Q: The target is a bacterial four helix bundle protein: MEKNNNTILRFREFPVYKDSRKFRKEVKQLSKDKFPKEELYSLQQQLWRALDSILLNIAEGSDKHSDKDFSHFLNISLGSLNEVVACLDCAFDDNYIEKEEHEKFIVDSEKIIRQLKAFLSKVRKDNKRG

The starting nanobody (VHH) is: EVQLVESGGGLVQPGGSLRLSCAASGFSFRYFAMSWVRQAPGKGLEWVATITGITRYTDYVDSVKGRFTISRDNAKKSLYLQMNSLRAEDTAVYYCAKLNPKTREYDYRGQGTLVTVSS

Predicted structure:
């Protein structure tokens, strides 16, 4: 992977942002493959909004002047990821997805949750974003 | 039941090329990252390369970067490893592997295919 020297859009280089983009694409494809059409404007719509919210709030927070504001948006991303997990649980409970599929995407979710929490912790301890 | 069958190994001279194939069945192939791992004679298992399911992002051990290319065909449930500029140290049994998400180990792999790089 080649490094990009574009500091204006730094959030695009954050590992958590890159991983969230991959995660979003994979979860959306799972839902397209497995969710019944009855869920298009119900569970699937909720899932897709939550997936978008993860990325958009990382981006939104990255342009803020204060660590408090950035922390706020990172917390919104974290909540959105919890919503994704809940949607996946519903899909599993309703037998739309297989056990191994559910476990795989829960593990992926946990990785991103840990990345967000670590990032949030770093942001809260820094007085300046160097 | 997860089944993985590797093929395409053989004897090749240094600098040569081989293409390994893996046929997969018994699981939802397109959603899972797949790996090639190898075991040289008398050595432990070494991770070689991984490709993600839907997004197809790749990663490689440093020693093979620029020489090996991992790829997949989700419609055919097949995984591939194109190996170029082969070296003696690439001699190993190559396994197509699926990571067990709970154990974080390569519990699911086939019988392997032998690659021998020798003059």
């Amino acid at each position: 992977m080649e490094k990009n020297n574009n500091t204006i859009l730094r959030f695009r280089e954050f590992p958590v942002y890159k991983d969230s983009r991959k995660f979003r694409k994979e979860v959306k494809q799972l839902s397209k493959d497995k969710f019944p059409k009855e869920e298009l404007y119900s569970l699937q719509q909720q899932l897709w909004r939550a997936l978008d919210s993860i990325l958009l709030n990382i981006a939104e927070g990255s342009d803020k002047h204060s660590d408090k504001d950035f922390s706020h948006f990172l917390n919104i991303s974290l909540g959105s990821l919890n919503e994704v997990v809940a949607c996946l649980d519903c899909a599993f409970d309703d037998n739309y997805i297989e056990k191994e599929e559910h476990e795989k995407f829960i593990v992926d979710s946990e990785k991103i949750i840990r990345q967000l929490k670590a990032f949030l912790s770093k942001v809260r301890k820094d007085n300046k974003r160097g | 039941e997860v089944q993985l069958v590797e093929s395409g190994g053989g004897l090749v001279q240094p600098g040569g090329s081989l293409r390994l194939s893996c046929a997969a069945s018994g699981f939802s192939f397109r959603y899972f990252a797949m790996s090639w791992v190898r075991q040289a004679p008398g050595k432990g298992l070494e991770w070689v390369a991984t490709i993600t399911g839907i997004t197809r992002y790749t990663d490689y051990v440093d020693s093979v970067k620029g020489r090996f290319t991992i790829s997949r065909d989700n419609a055919k449930k097949s995984l591939y490893l194109q190996m170029n500029s082969l070296r003696a140290e690439d001699t190993a049994v190559y396994y197509c592997a699926k990571l067990n998400p709970k154990t974080r180990e390569y519990d699911y792999r086939g019988q392997g295919t032998l690659v021998t790089v020798s003059s």

A: However plausible they seem, the structures and binding effects described here are computed, not measured.

Q: With each chain numbered sequentially, what does R30N/T55I, in the nanobody's CDR1 and CDR2 loops, do?

A: It is predicted to diminish binding, so the starting design remains the incumbent. The mutant gives up a positive charge at position 30 and a hydroxyl at 55. Neither design can be placed reliably on the target, so there are no contacts to explain the difference.

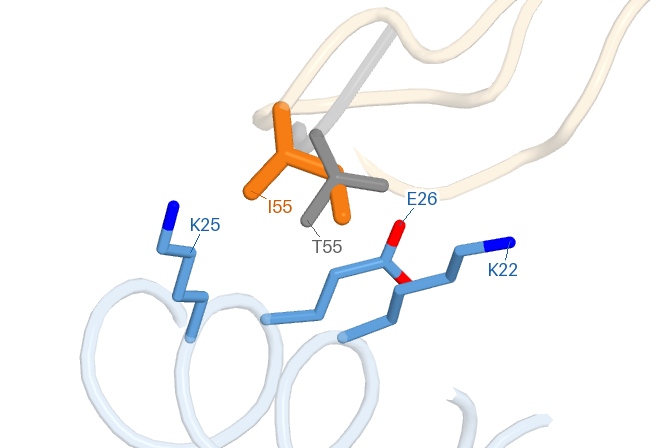
T55I is shown with target Lys22, Lys25 and Glu26, with the old side chain in gray, the new one in orange and target residues in blue. Each close-up shows one of several predicted models, with close polar atoms joined by dashes; some don't hold up in repeat predictions, and the text doesn't count them.

Q: What about Y57D/K102V, in CDR2 and CDR3?

A: This mutant is expected to be a stronger binder and becomes the incumbent. A credible complex now emerges, in which binder Asp57 lies against target Lys22 and forms a salt bridge with it, while Val102 makes no lasting contact. The charge pairing is a plausible reason for the gain, but either mutation could contribute.

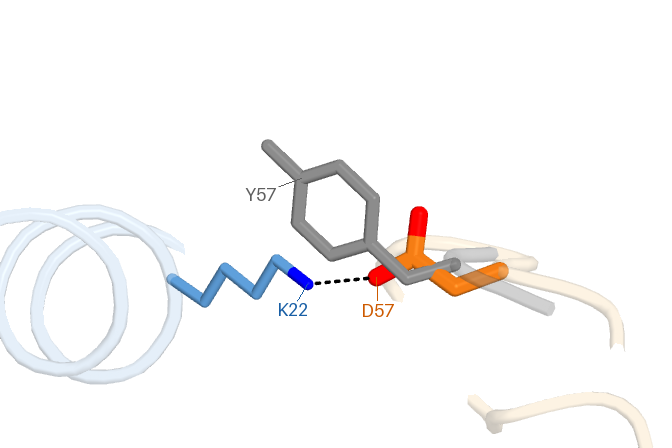
Y57D is shown with target Lys22.

Q: How does I54L in CDR2 fare?

A: It underperforms in silico, and Ile54 stays. That isoleucine rests against Glu26 and Gln29 on a target helix, whereas the leucine mutant has no dependable placement. The two side chains are the same size but branch differently, which suggests that shape matters here.

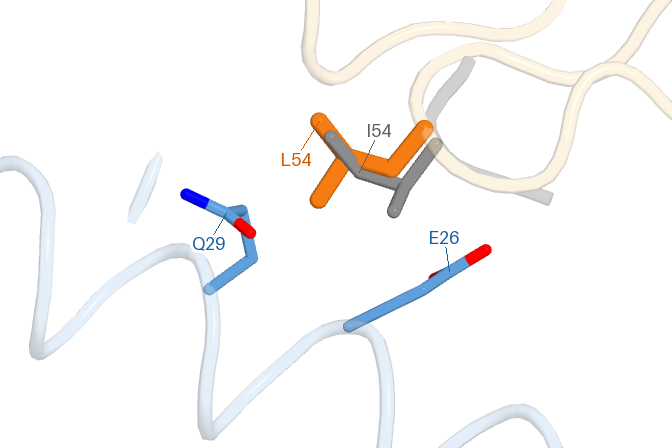
I54L is shown with target Glu26 and Gln29.

Q: And D57E, in the same loop?

A: Predicted binding is essentially unchanged, so the incumbent keeps Asp57. Glutamate preserves both the packing and the salt bridge with target Lys22. The flexible lysine can probably reach a carboxylate on either length of side chain.

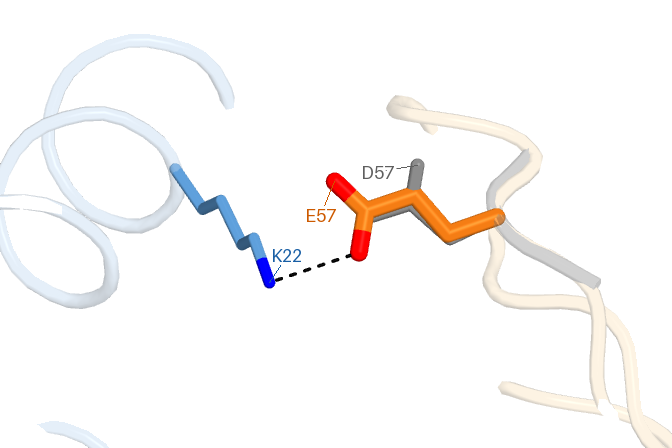
D57E is shown with target Lys22.

Q: What happens with R30Y in CDR1?

A: It is predicted to diminish binding sharply and is dropped. Binder Arg30 forms a salt bridge with target Asp33, which a neutral tyrosine cannot do, and the mutant has no convincing bound arrangement. Both the lost charge and the bulky ring may be responsible.

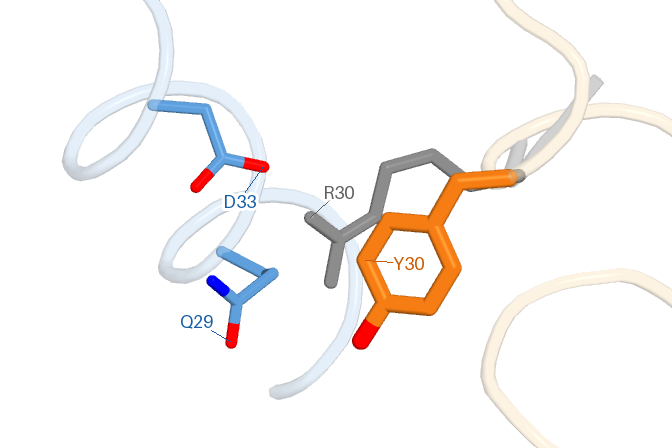
R30Y is shown with target Gln29 and Asp33.

Q: What does I54Y do in CDR2?

A: This mutant is expected to be a much weaker binder, so the incumbent stands. The fit of Ile54 against target Glu26 and Gln29 gives way to an uncertain complex. Taken with the leucine result, this suggests a site suited to a compact side chain that branches near the backbone.

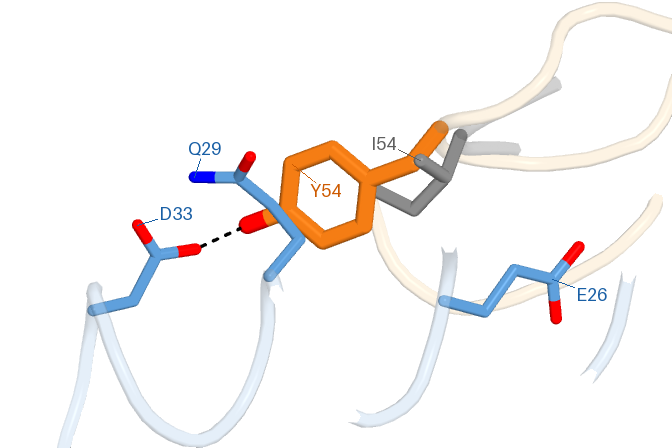
I54Y is shown with target Glu26, Gln29 and Asp33.

Q: How about S28N in CDR1?

A: It underperforms badly in silico, and Ser28 is retained. The serine nestles against target Glu101 and hydrogen bonds to it and to Glu100, with a backbone hydrogen bond to Glu100 as well. The mutant cannot be positioned with confidence. Asparagine is also polar, but its larger amide probably cannot match the geometry of the short hydroxyl.

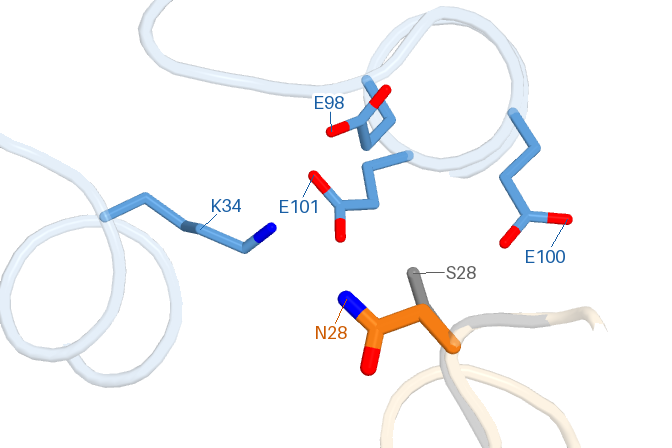
S28N is overlaid on the earlier design's pose, with target Lys34, Glu98, Glu100 and Glu101.

Q: What comes of R30E in CDR1?

A: It is predicted to diminish binding and is not kept. The salt bridge to target Asp33 disappears, and Glu30 finds no stable partner. Reversing the charge costs less than introducing tyrosine, so charge alone seems not to explain this position.

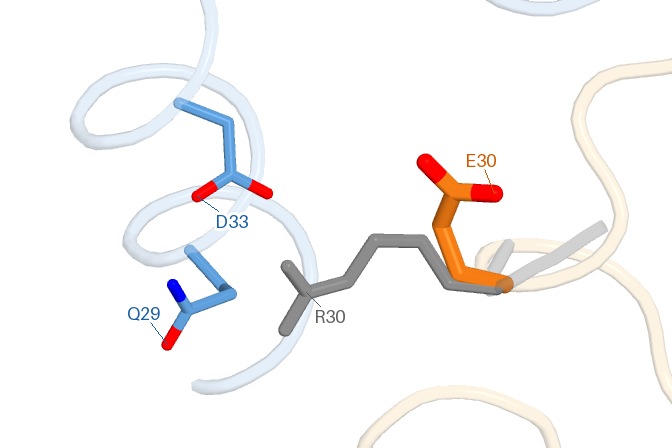
R30E is shown with target Gln29 and Asp33.

Q: And Y31A/D57W, across CDR1 and CDR2?

A: The mutant is expected to be a far weaker binder and is set aside. Binder Tyr31 lies against target Leu30, Asp33, Glu101 and Phe105 and hydrogen bonds to Asp33. Alanine lacks both its ring and its hydroxyl, while tryptophan at 57 cannot form the salt bridge with target Lys22. No reliable complex results, and either loss could be the cause.

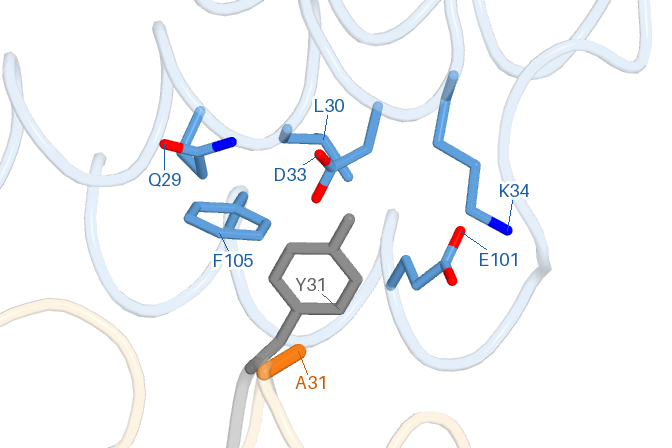
Y31A is overlaid on the earlier design's pose, with target Gln29, Leu30, Asp33, Lys34, Glu101 and Phe105.

Q: What about Y31R/R104Q, in CDR1 and CDR3?

A: It underperforms by a wide margin in silico, leaving the incumbent in place. Binder Arg104 sits near the similarly charged target Arg114, so glutamine might ease a repulsion. Arginine at 31, though, is probably a poor substitute for a ring against target Leu30 and Phe105, even with acidic residues nearby. The mutant's placement is uncertain, and the two effects cannot be separated.

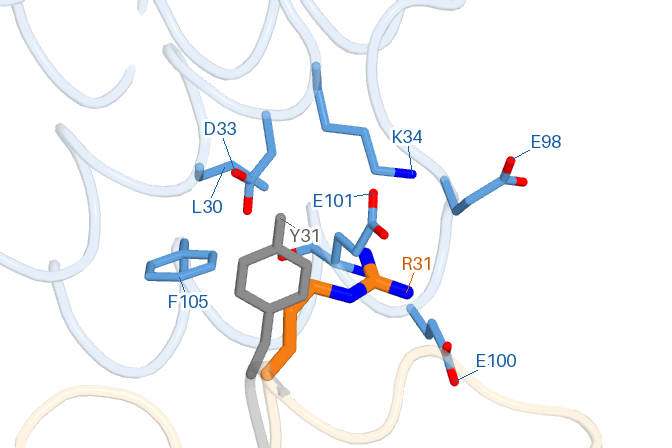
Y31R is overlaid on the earlier design's pose, with target Leu30, Asp33, Lys34, Glu98, Glu100, Glu101 and Phe105.

Q: How does A33E in CDR1 fare?

A: It is predicted to boost binding and is carried forward. A methyl group gives way to a longer, acidic side chain, but neither residue at binder position 33 touches the target consistently. The contacts do not explain this gain.

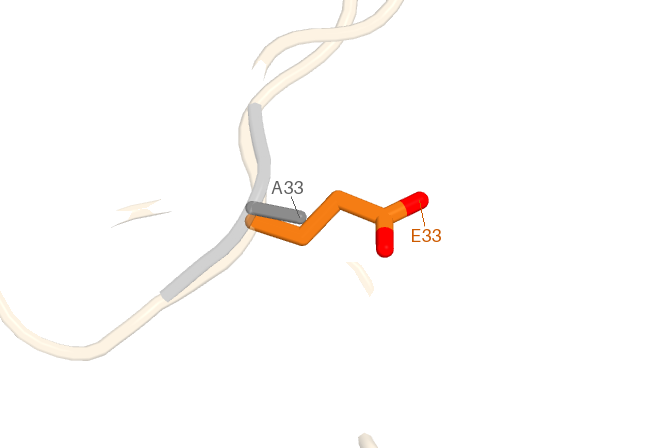
A33E is shown with no target residue close enough to be drawn.

Q: What does F32K/I54L do, in CDR1 and CDR2?

A: This mutant is expected to be a much weaker binder and is discarded. Binder Phe32 leans on target Glu100 and Lys104, and Ile54 on target Glu26 and Gln29, but the mutant has no trustworthy pose. Lysine at 32 removes a flat packing surface and might repel target Lys104. I54L is already unfavorable alone, so F32K cannot take all the blame.

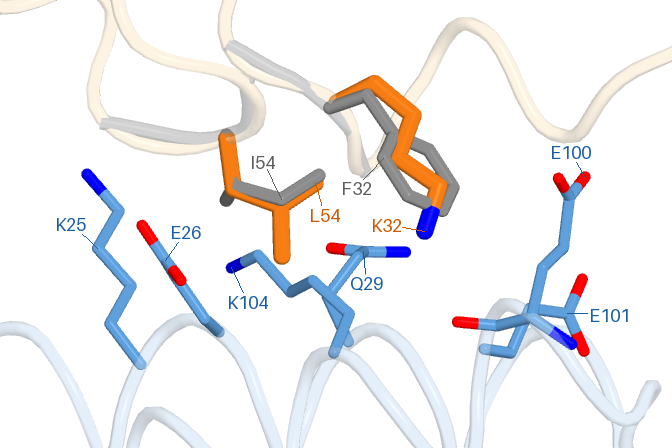
F32K/I54L is overlaid on the earlier design's pose, with target Lys25, Glu26, Gln29, Glu100, Glu101 and Lys104.

Q: And F27N/T55I, in those same loops?

A: It outperforms the incumbent in silico and replaces it. Binder Phe27 only grazes target Glu100, and Asn27 is similarly peripheral, brushing target Lys34 and Glu101. Ile55 keeps the threonine's contacts with target Lys22 and Glu26 and adds Lys25, while binder Tyr31 gains packing against target Lys34. Isoleucine plausibly suits the hydrocarbon stems of these charged side chains. However, T55I also appears in the unfavorable R30N/T55I mutant, so its own contribution is uncertain.

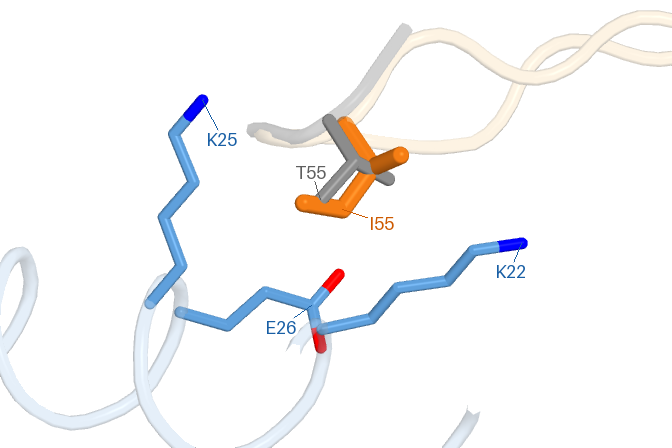
T55I is shown with target Lys22, Lys25 and Glu26.

Q: What happens with R30F in CDR1?

A: It is predicted to diminish binding greatly, so Arg30 stays. Phenylalanine loses the salt bridge to target Asp33 and establishes no persistent contact in return. As with tyrosine, an aromatic ring seems ill suited to this polar spot.

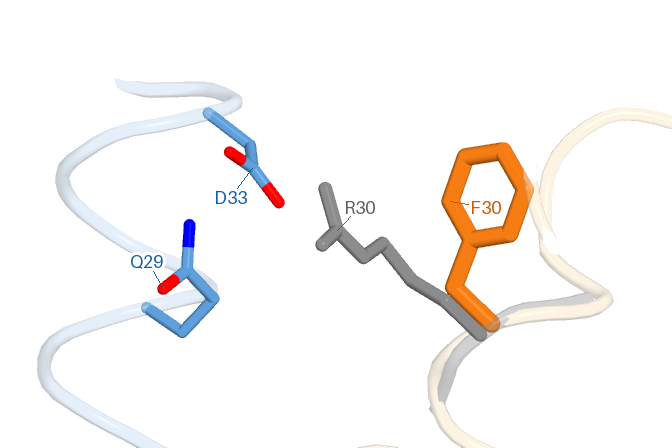
R30F is shown with target Gln29 and Asp33.

Q: How about R30N/I55D, in CDR1 and CDR2?

A: It underperforms heavily in silico and is not kept. Asn30 loses the salt bridge to target Asp33. Asp55 forms one with target Lys25, but gives up the isoleucine's packing and brings a negative charge close to target Glu26. Elsewhere, binder Asn27 gains a hydrogen bond to target Glu98, and Tyr31 loses its contact with target Lys34. The losses and the repulsion apparently outweigh the new bonds.

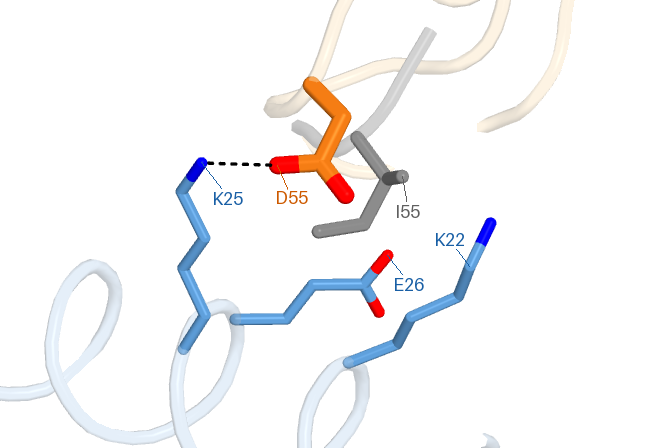
I55D is shown with target Lys22, Lys25 and Glu26.

Q: What comes of N27G/R30N, both in CDR1?

A: This mutant is expected to be a stronger binder and becomes the incumbent. Position 27 trades faint contacts with target Lys34 and Glu101 for a faint one with Glu100, and Asn30 merely brushes target Asp33 where arginine forms a salt bridge. Their neighbors change too: binder Ser28 regains a backbone hydrogen bond to target Glu100 and Phe32 now reaches target Glu101, although Tyr31 loses target Lys34. Glycine's flexibility may let the loop settle differently, but neither mutation is tested alone.

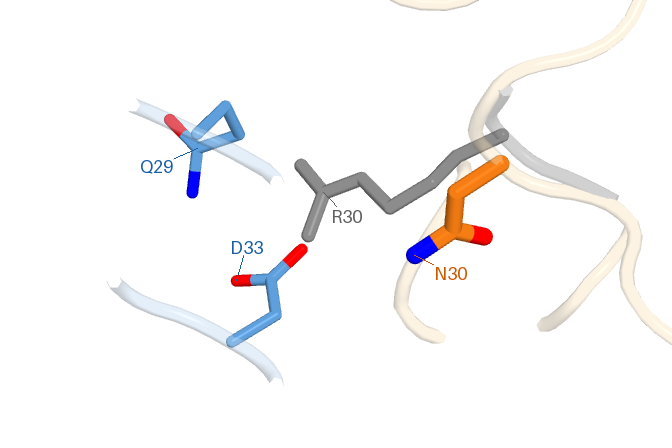
R30N is shown with target Gln29 and Asp33.

Q: And G27F/D57Y, in CDR1 and CDR2?

A: Restoring these starting residues is predicted to diminish binding severely, so the incumbent holds. Phe27, like glycine, only skims target Glu100. Tyr57 lies against target Lys22 but cannot form the salt bridge. Binder Ser28 gains a hydrogen bond to target Glu100, yet Tyr31 loses its backbone hydrogen bond to target Lys104, Phe32 its packing with target Glu101, and Lys98 its salt bridge to target Glu100. The disturbance appears to spread well beyond the mutated sites.

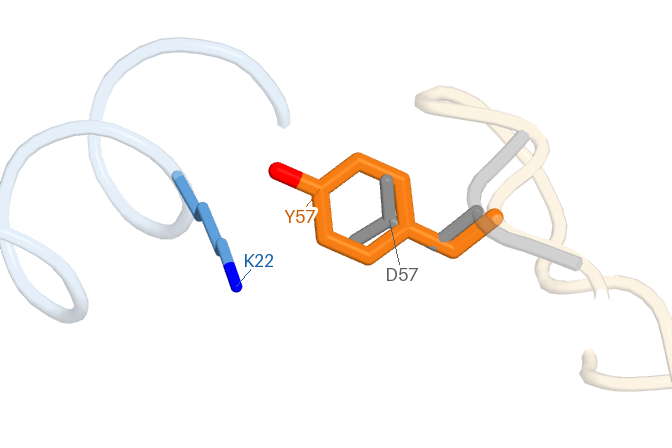
D57Y is shown with target Lys22.

Q: Which design comes out best overall?

A: The one carrying F27G/R30N/A33E/T55I/Y57D/K102V, which has a confidently modelled interface and is expected to be a far stronger binder than the start. Its sequence is: EVQLVESGGGLVQPGGSLRLSCAASGGSFNYFEMSWVRQAPGKGLEWVATITGIIRDTDYVDSVKGRFTISRDNAKKSLYLQMNSLRAEDTAVYYCAKLNPVTREYDYRGQGTLVTVSS

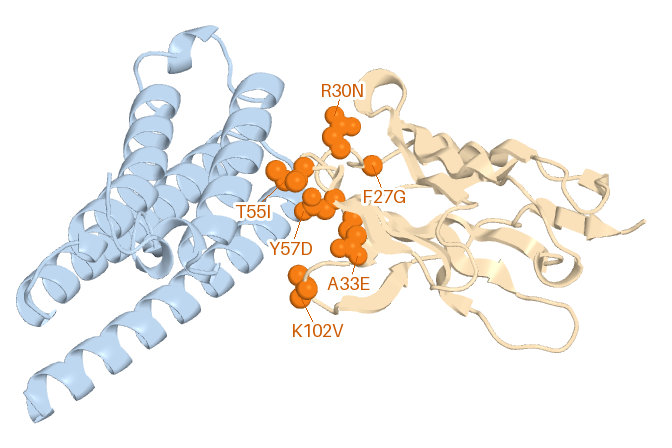
The whole final complex is shown with the target in pale blue, the binder in pale orange and side chains that differ from the start as orange spheres.

Q: So what does this target want from a binder?

A: In CDR1, the predictions favor a small hydrogen-bonding Ser28 beside target Glu100 and Glu101, followed by two aromatic residues. Tyr31 covers target Leu30, Asp33, Glu101 and Phe105, and Phe32 meets target Glu100, Glu101 and Lys104, though both rings are replaced only in double mutants. From CDR3, Lys98 pairs with target Glu100 and Pro101 rests on target Lys104, but neither is varied.

In CDR2, they favor isoleucines at 54 and 55 along the target helix from Lys22 to Gln29, and either aspartate or glutamate at 57 to pair with target Lys22. The binder's Glu33, and Gly27 together with Asn30, are also favored despite making little or no direct contact.

They disfavor aromatic rings or glutamate at binder position 30, asparagine at 28, and leucine or tyrosine at 54. The same goes for combinations that remove the rings at 31 or 32, take the acid from 57, or put an acid at 55 beside target Glu26. Even on this highly charged surface, close packing appears to matter alongside charge pairing.